Engineer: The target is a cytochrome c from Aquitalea sp. LB_tupeE, and the binder is a nanobody. The site spans a helical stretch and a neighbouring proline-rich loop.

Target sequence: MFFILNNAFASGYEANSSDRVSKLTHLVKEDCAACHGGLLKGGLGPALEKESLVMKSDDYLVKIILNGSPGTPMPPWSQFLTEDDAKWIVKWLRHH

Starting nanobody: DVQLVESGGGVVQPGGSLRLSCVASGYSVSISSAGWYRQAPGKEREKVAHINYNGATYYADSAKGRFTISRDESKNTVYLQMNSLRPEDTAAYYCRALDYPDLNEYWGQGTLVTVSS

Here is the predicted structure of the unmutated complex.
């Protein structure tokens, strides 16, 4: 009987561990909401509600998170977040 | 080992100014976000100001135009400059940080600001 090392290995390649997920959710609710509004309905940055994101692809949103939006206060996050982290954030935004 | 220590609170007359400091240890303010929150007696805690790692700032409507968040990387310190203070600004003020490499959140113990005529 093996506890599969793949769980630890997969945890090293994915942003989906329960600890990481909790931290990413907190990042969204506190840091992203600072500019996008406390209910994500817009503020300094655009609304991040499901309806506001429906016409934007996952790949586009992931790239905005990682690379920022030049000419705006939306900074690049790639030095702190992985592509998997950004994918998780996009998933959360679409379904929360 | 991470600590945030607020200081600079006190008693001030309406229209006065205070500068709050939040000295960080155990992480670098240059790779984190910081925010100032306040809680008046009997009220919920509210965000007052926020600064991202790139220097972009956000302020609550109640603080906009009167408060300025900033940081000094050489002192590993985050500031809240509060001008034109009003009695409704009376609260305990708390520094919050999110250390981005680990995504760990930290809070200070608070500093009391009293604005009374």
């Amino acid at each position: 009987m093996f506890f599969i090392l793949n769980n630890a290995f997969a945890s090293g390649y994915e942003a989906n561990s329960s600890d990481r997920v909790s931290k990413l959710t907190h990042l969204v609710k506190e840091d992203c909401a600072a500019c996008h509004g406390g209910l994500l309905k817009g503020g300094l940055g655009p609304a991040l509600e499901k309806e506001s994101l429906v016409m934007k692809s996952d790949d586009y949103l992931v790239k905005i998170i990682l690379n920022g939006s030049p000419g705006t206060p939306m900074p690049p996050w790639s030095q702190f977040l992985t592509e998997d982290d950004a994918k998780w954030i996009v998933k959360w935004l679409r379904h929360h | 080992d991470v600590q945030l220590v607020e200081s600079g609170g006190g008693v001030v007359q309406p229209g006065g100014s205070l500068r709050l400091s939040c000295v960080a240890s155990g992480y670098s303010v240059s790779i984190s976000s910081a925010g100032w929150y306040r809680q008046a007696p009997g009220k919920e805690r509210e965000k007052v100001a926020h600064i991202n790692y790139n220097g972009a700032t956000y302020y609550a409507d109640s603080a906009k135009g009167r408060f300025t968040i900033s940081r000094d990387e050489s002192k590993n310190t985050v500031y809240l400059q509060m001008n034109s203070l009003r009695p409704e600004d009376t609260a305990a003020y708390y520094c919050r940080a999110l250390d981005y490499p680990d995504l760990n959140e930290y809070w200070g113990q608070g500093t009391l600001v009293t604005v009374s005529s």

How do they meet?

Analyst: All structures and effects here come from computation, not experiment. Numbering is sequential along each chain, not an antibody scheme. The binder's CDR3 lies along target K23, L27 and the acidic pair E30 and D31, and reaches W77 and F80. CDR1 and CDR2 cover target D31, A34, P75 and F80.

Engineer: What happens with I31->Y, N54->L and L98->E?

Analyst: The variant ranks worse. In the parent sequence, these residues touch target F80, P75, and L27 and D31, respectively. The variant cannot be placed reliably. Glutamate may be repelled by target D31, but its effect isn't isolated.

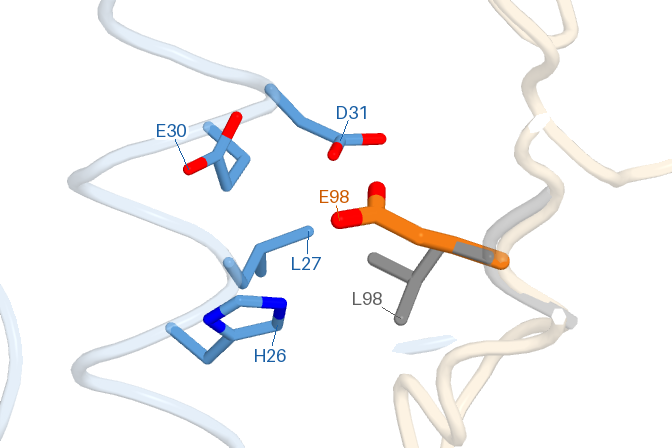
L98->E laid onto the earlier pose near target L27 and D31, with the old side chain gray, the new one orange and target residues blue. Throughout, dashed lines are the polar contacts of just the one model drawn; a bond that most other predictions lack is treated as absent in the text.

Engineer: And R96->I with D102->I, both in CDR3?

Analyst: Predicted affinity decreases. Binder R96 forms a salt bridge with target D31, and the backbone of binder D102 hydrogen-bonds to target K23. Isoleucine cannot supply that salt bridge, a possible cause, though the new contacts are uncertain.

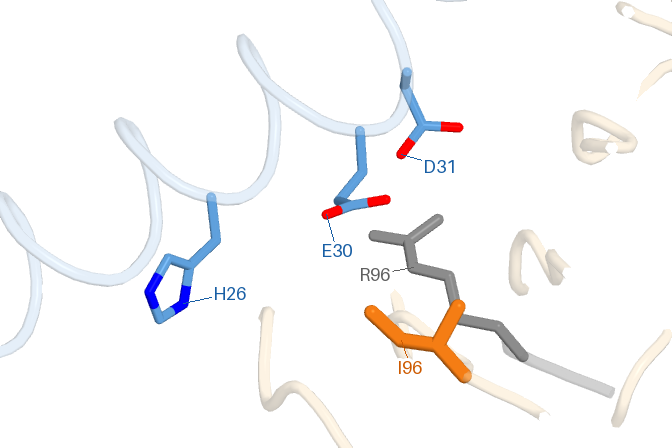
R96->I beside target H26, E30 and D31.

Engineer: What about H50->F in CDR2?

Analyst: The calculation disfavors it. Histidine rests against target D31 and A34. With phenylalanine no dependable pose emerges, so the contacts offer no explanation.

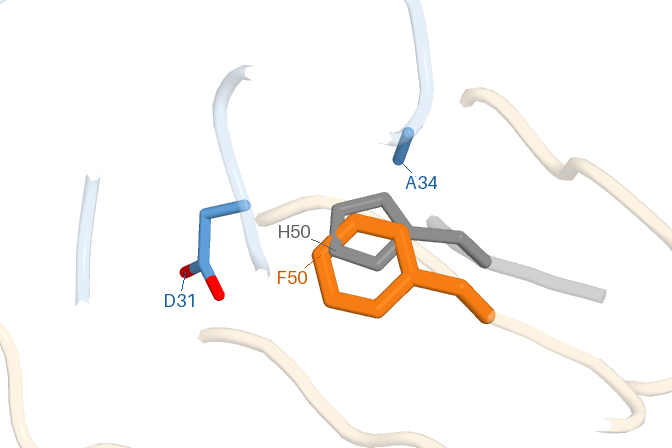
H50->F beside target D31 and A34.

Engineer: How does E105->R in CDR3 fare?

Analyst: Predicted affinity increases, and this becomes the parent sequence. Arginine keeps glutamate's hydrogen bond and packing with target H26, adding a salt bridge and a backbone hydrogen bond with target E14. The pose shifts: binder R96 pairs with target E30, while framework Y37 loses its bond there. Positive charge probably suits this acidic neighbourhood.

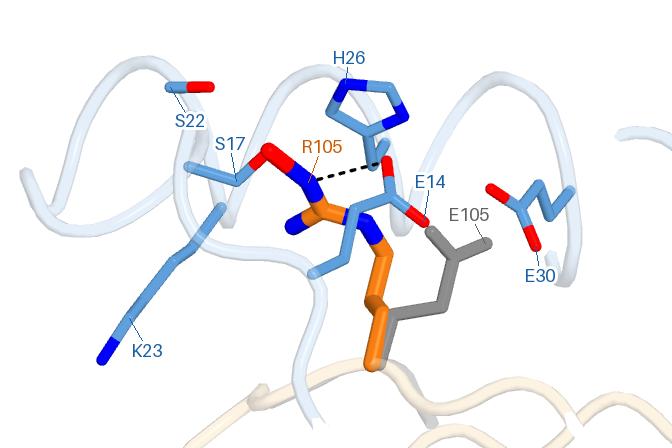
E105->R near target E14, H26 and E30, with the old binder laid onto the new pose.

Engineer: What do Y58->F, L103->P and Y106->F do?

Analyst: They rank far worse, with no reliable placement. Binder Y58 touches target A34, C35 and L44; binder L103 touches target K23 and L27; binder Y106 touches target G12 and Y13. Proline may distort CDR3, but the missing tyrosine hydroxyls could also matter.

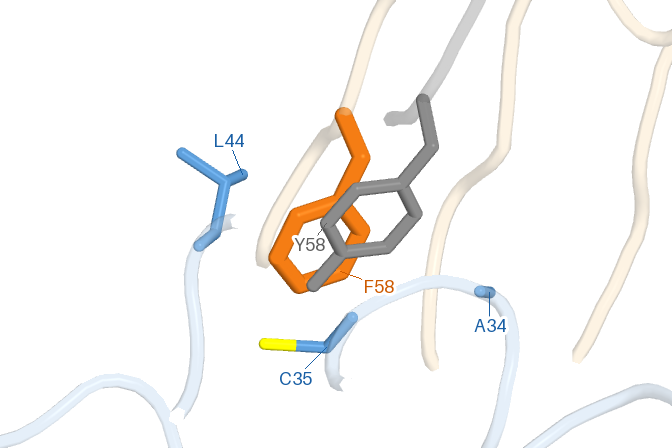
Y58->F beside target A34, C35 and L44.

Engineer: And I31->T in CDR1, with A56->I and Y58->V in CDR2?

Analyst: The calculation favors them, and all three carry forward. Threonine still touches target F80, and isoleucine reaches target P73, where alanine had no steady contact. Valine retains only target A34, and binder N54 loses its bond to the target P73 backbone. The added nonpolar packing may outweigh those losses.

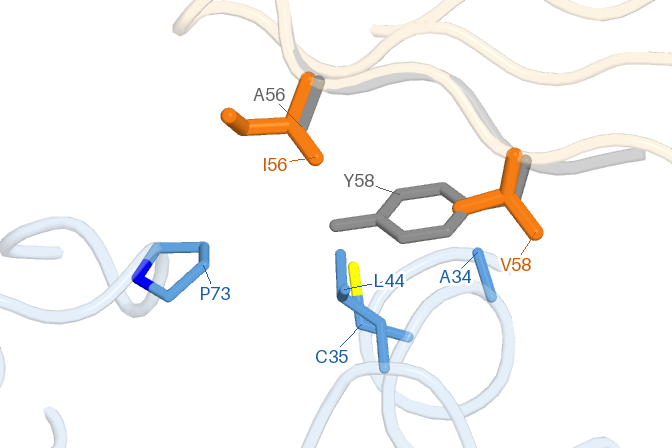
Y58->V and A56->I near target A34, L44 and P73.

Engineer: What about S33->T, R96->M and N104->D?

Analyst: Predicted affinity decreases sharply. Threonine keeps the hydrogen bond to target D31, and aspartate turns a hydrogen bond with target K23 into a salt bridge. Methionine, however, merely touches target E30, whereas arginine paired with E14 and E30. Losing that charge may hurt, even though framework Y37 and K47 gain bonds to target E30.

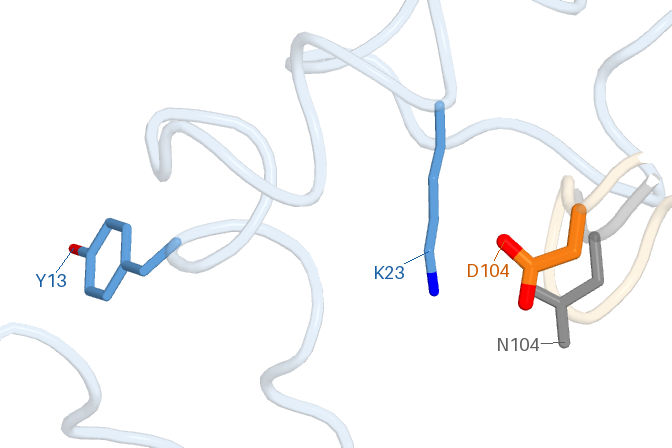
N104->D beside target Y13 and K23.

Engineer: And N104->D with T31->I and L98->Q?

Analyst: This variant ranks worse. Aspartate again pairs with target K23, isoleucine keeps target F80, and glutamine stays on target L27 while bonding to D31. Binder P101 loses target F80, as in the previous variant. The added polar contacts apparently don't compensate.

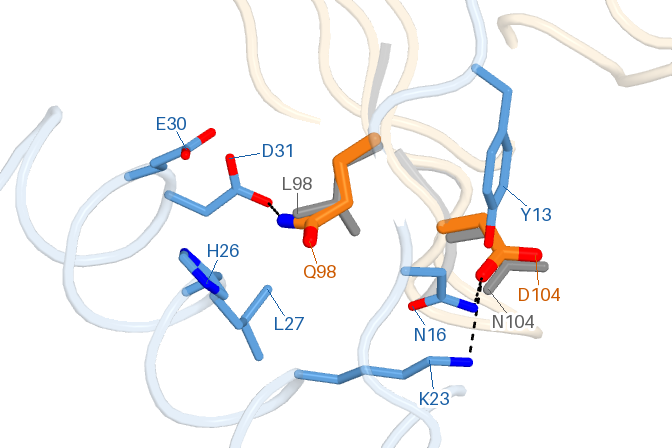
L98->Q and N104->D near target K23, L27 and D31.

Engineer: How does L103->E do alone?

Analyst: It is strongly disfavored by the calculation. This CDR3 leucine lies against target K23, L24 and L27, and the variant has no trustworthy pose. A charge probably fits poorly against those leucines, despite the nearby lysine.

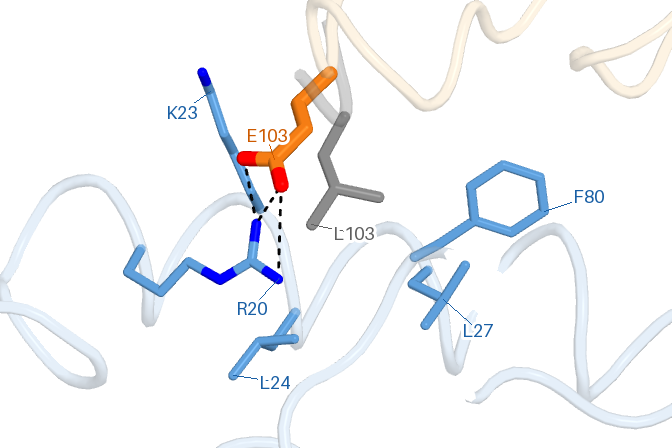
L103->E beside target K23, L24 and L27.

Engineer: And V58->E?

Analyst: Predicted affinity decreases. Both side chains touch target A34, and binder H50 even gains a hydrogen bond to target D31. The contacts don't explain the drop, though a carboxylate may be unwelcome on this nonpolar patch.

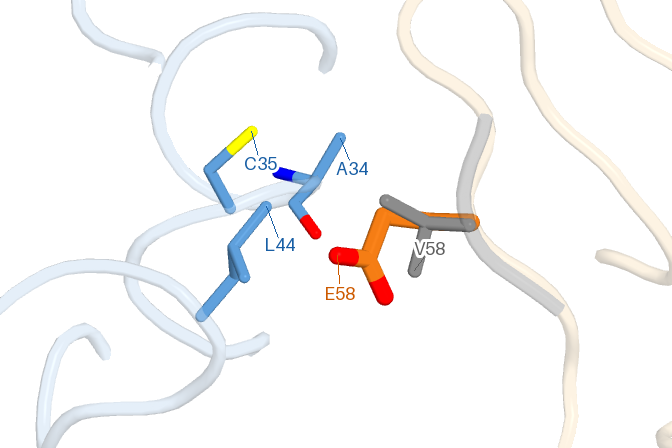
V58->E beside target A34, C35 and L44.

Engineer: What follows from R96->S with D102->P?

Analyst: The pair ranks worse. Proline preserves the backbone hydrogen bond to target K23, but serine makes no lasting contact, giving up arginine's salt bridges to target E14 and E30. Binder R105 also loses its bond to target H26. Removing R96 is again a likely cost, though never isolated.

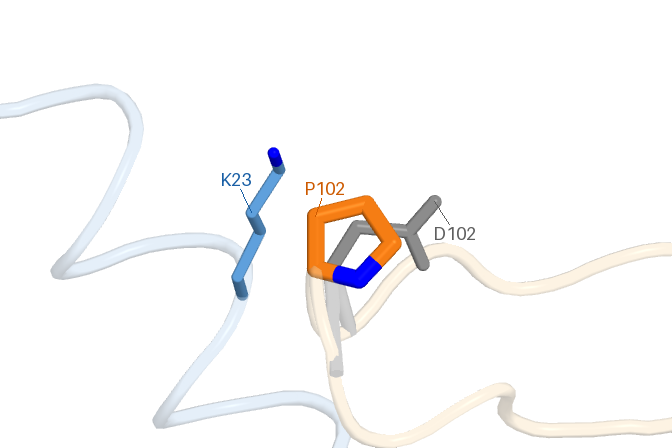
D102->P beside target K23.

Engineer: What about L98->T in CDR3?

Analyst: Predicted affinity increases, so it joins the parent sequence. Leucine's packing on target L27 gives way to a hydrogen bond with D31, although binder R105 loses bonds to target H26 and E30. A small hydroxyl side chain seems to suit the aspartate. Glutamine bonded there too, but its accompanying edits prevent a clean comparison.

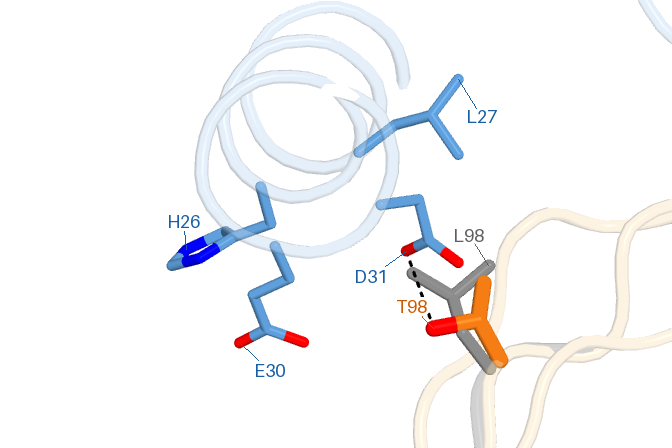
L98->T beside target L27 and D31.

Engineer: And H50->F, now with D102->N?

Analyst: This ranks better, and both edits are kept. Phenylalanine touches target D31 and A34 as histidine did, and asparagine keeps the backbone bond to target K23. These unchanged contacts don't explain the gain. Since H50->F alone was disfavored earlier, its effect may depend on the surrounding sequence.

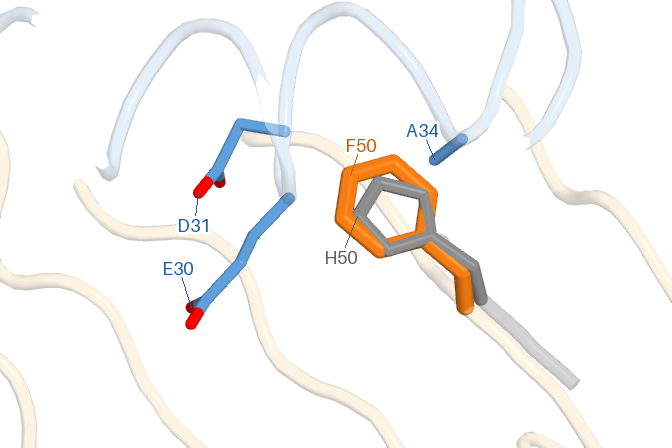
H50->F near target E30, D31 and A34.

Engineer: How do S33->H and Y53->M fare?

Analyst: They rank far worse, and the pose is unresolved. In CDR1, S33 hydrogen-bonds to target D31. In CDR2, Y53 lies against target P75 and F80 and bonds to the P76 backbone. Histidine may crowd the serine's space, while methionine lacks tyrosine's ring and hydroxyl.

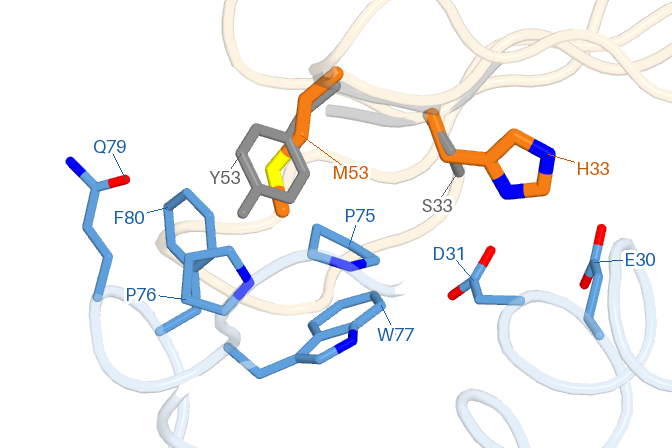
Y53->M and S33->H near target D31, P75, P76 and F80.

Engineer: And Y53->V alone?

Analyst: The calculation disfavors it. Valine holds none of tyrosine's contacts, and binder N54 loses target P75 as well. It is probably too short to reach the loop.

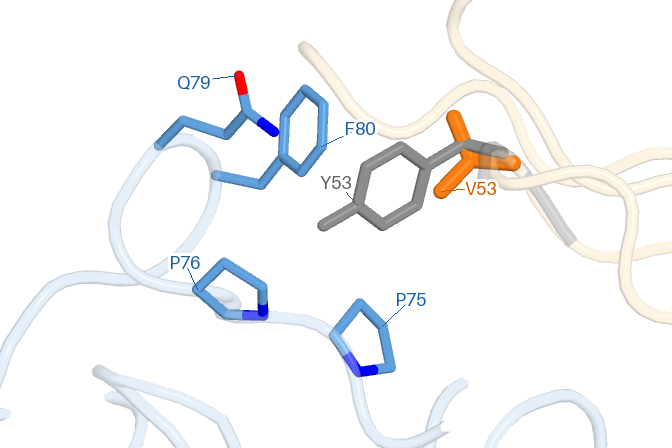
Y53->V beside target P75, P76 and F80.

Engineer: What about S30->R, N52->L and I56->V?

Analyst: Predicted affinity increases, making this the parent sequence. Position 30 in CDR1 has no steady contact either way, and valine keeps target P73. In CDR2, leucine settles against target P75 and W77, which asparagine only grazed. That hydrophobic packing is a plausible contributor, but the edits aren't separated.

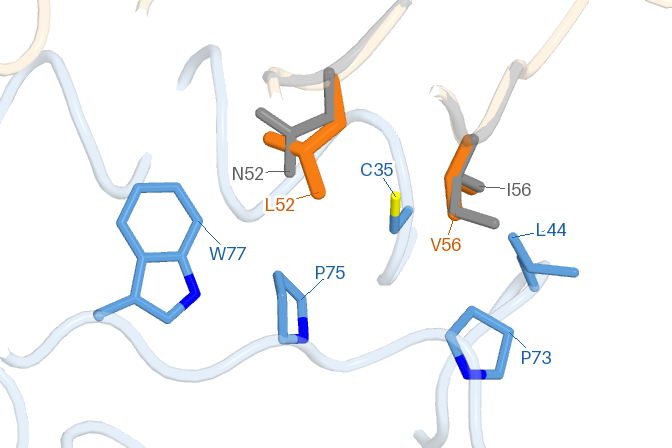
I56->V and N52->L near target P73, P75 and W77.

Engineer: What happens with T31->I and F50->H?

Analyst: The variant ranks worse. Isoleucine still touches target F80, while histidine keeps A34 and trades packing on D31 for a hydrogen bond. The pose shifts: binder L52 leaves target P75 and W77 for D31, and binder T98 loses its bond to that aspartate.

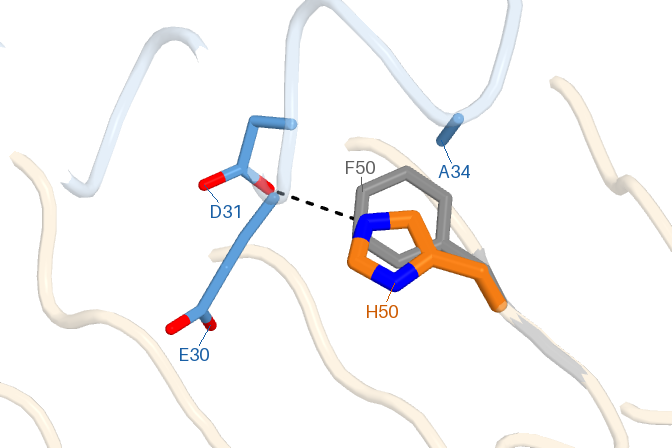
F50->H near target D31 and A34, with the old binder laid onto the new pose.

Engineer: And F50->H by itself?

Analyst: Predicted affinity decreases. Histidine keeps both target D31 and A34 and adds a hydrogen bond to D31, yet binder L52 loses target W77 and binder L103 loses target R20. Phenylalanine is thus preferred in this background, perhaps because it supports neighbouring packing.

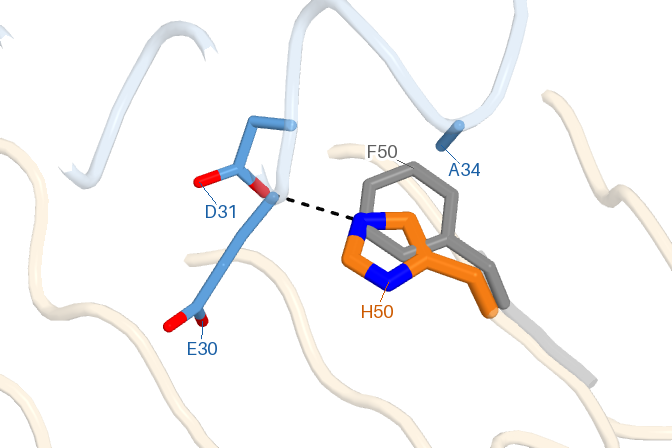
F50->H beside target E30, D31 and A34.

Engineer: How about L52->S, Y100->N and L103->I?

Analyst: The calculation strongly disfavors them. Serine lets go of target P75 and W77. The CDR3 tyrosine spanned target L27, D31, W77 and F80 and bonded to D31, whereas asparagine keeps only F80. Isoleucine retains target K23 and L27 but loses R20 and L24. The combined loss of packing probably explains the drop.

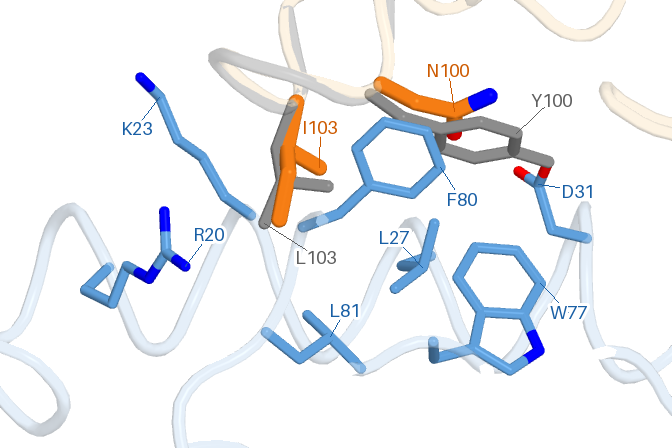
L103->I and Y100->N near target K23, L27, D31, W77 and F80.

Engineer: Which design ranks best overall?

Analyst: The one carrying S30->R, I31->T, H50->F, N52->L, A56->V, Y58->V, L98->T, D102->N and E105->R. It ranks far better than the start, with a confidently predicted interface.

Its sequence: DVQLVESGGGVVQPGGSLRLSCVASGYSVRTSSAGWYRQAPGKEREKVAFILYNGVTVYADSAKGRFTISRDESKNTVYLQMNSLRPEDTAAYYCRATDYPNLNRYWGQGTLVTVSS

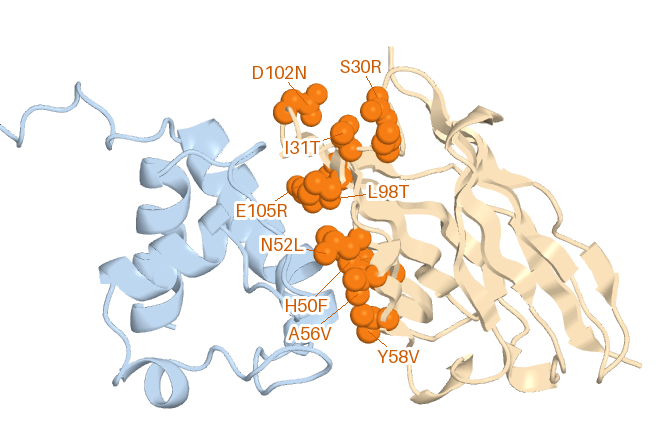
The final complex, with the target pale blue, the binder pale orange and side chains that differ from the start as orange spheres.

Engineer: What does this target want from a binder?

Analyst: The predictions favor neutral hydroxyls around target D31, supplied by binder S33, T98 and Y100, and arginines at binder 96 and 105 near target E30. They favor leucine at binder 103 against target L24 and L27. For the patch of target P75, W77 and F80, they favor leucine at binder 52 and tyrosines at 53 and 100. Compact nonpolar residues at binder 56 and 58 fit target P73 and A34, while phenylalanine at binder 50 is favored only in the later background. Several of these preferences rest on combined edits.

The predictions argue against glutamate at binder 58 or 103, shrinking either tyrosine, or removing binder R96. An added hydrogen bond or salt bridge need not raise predicted affinity, particularly when packing is lost elsewhere.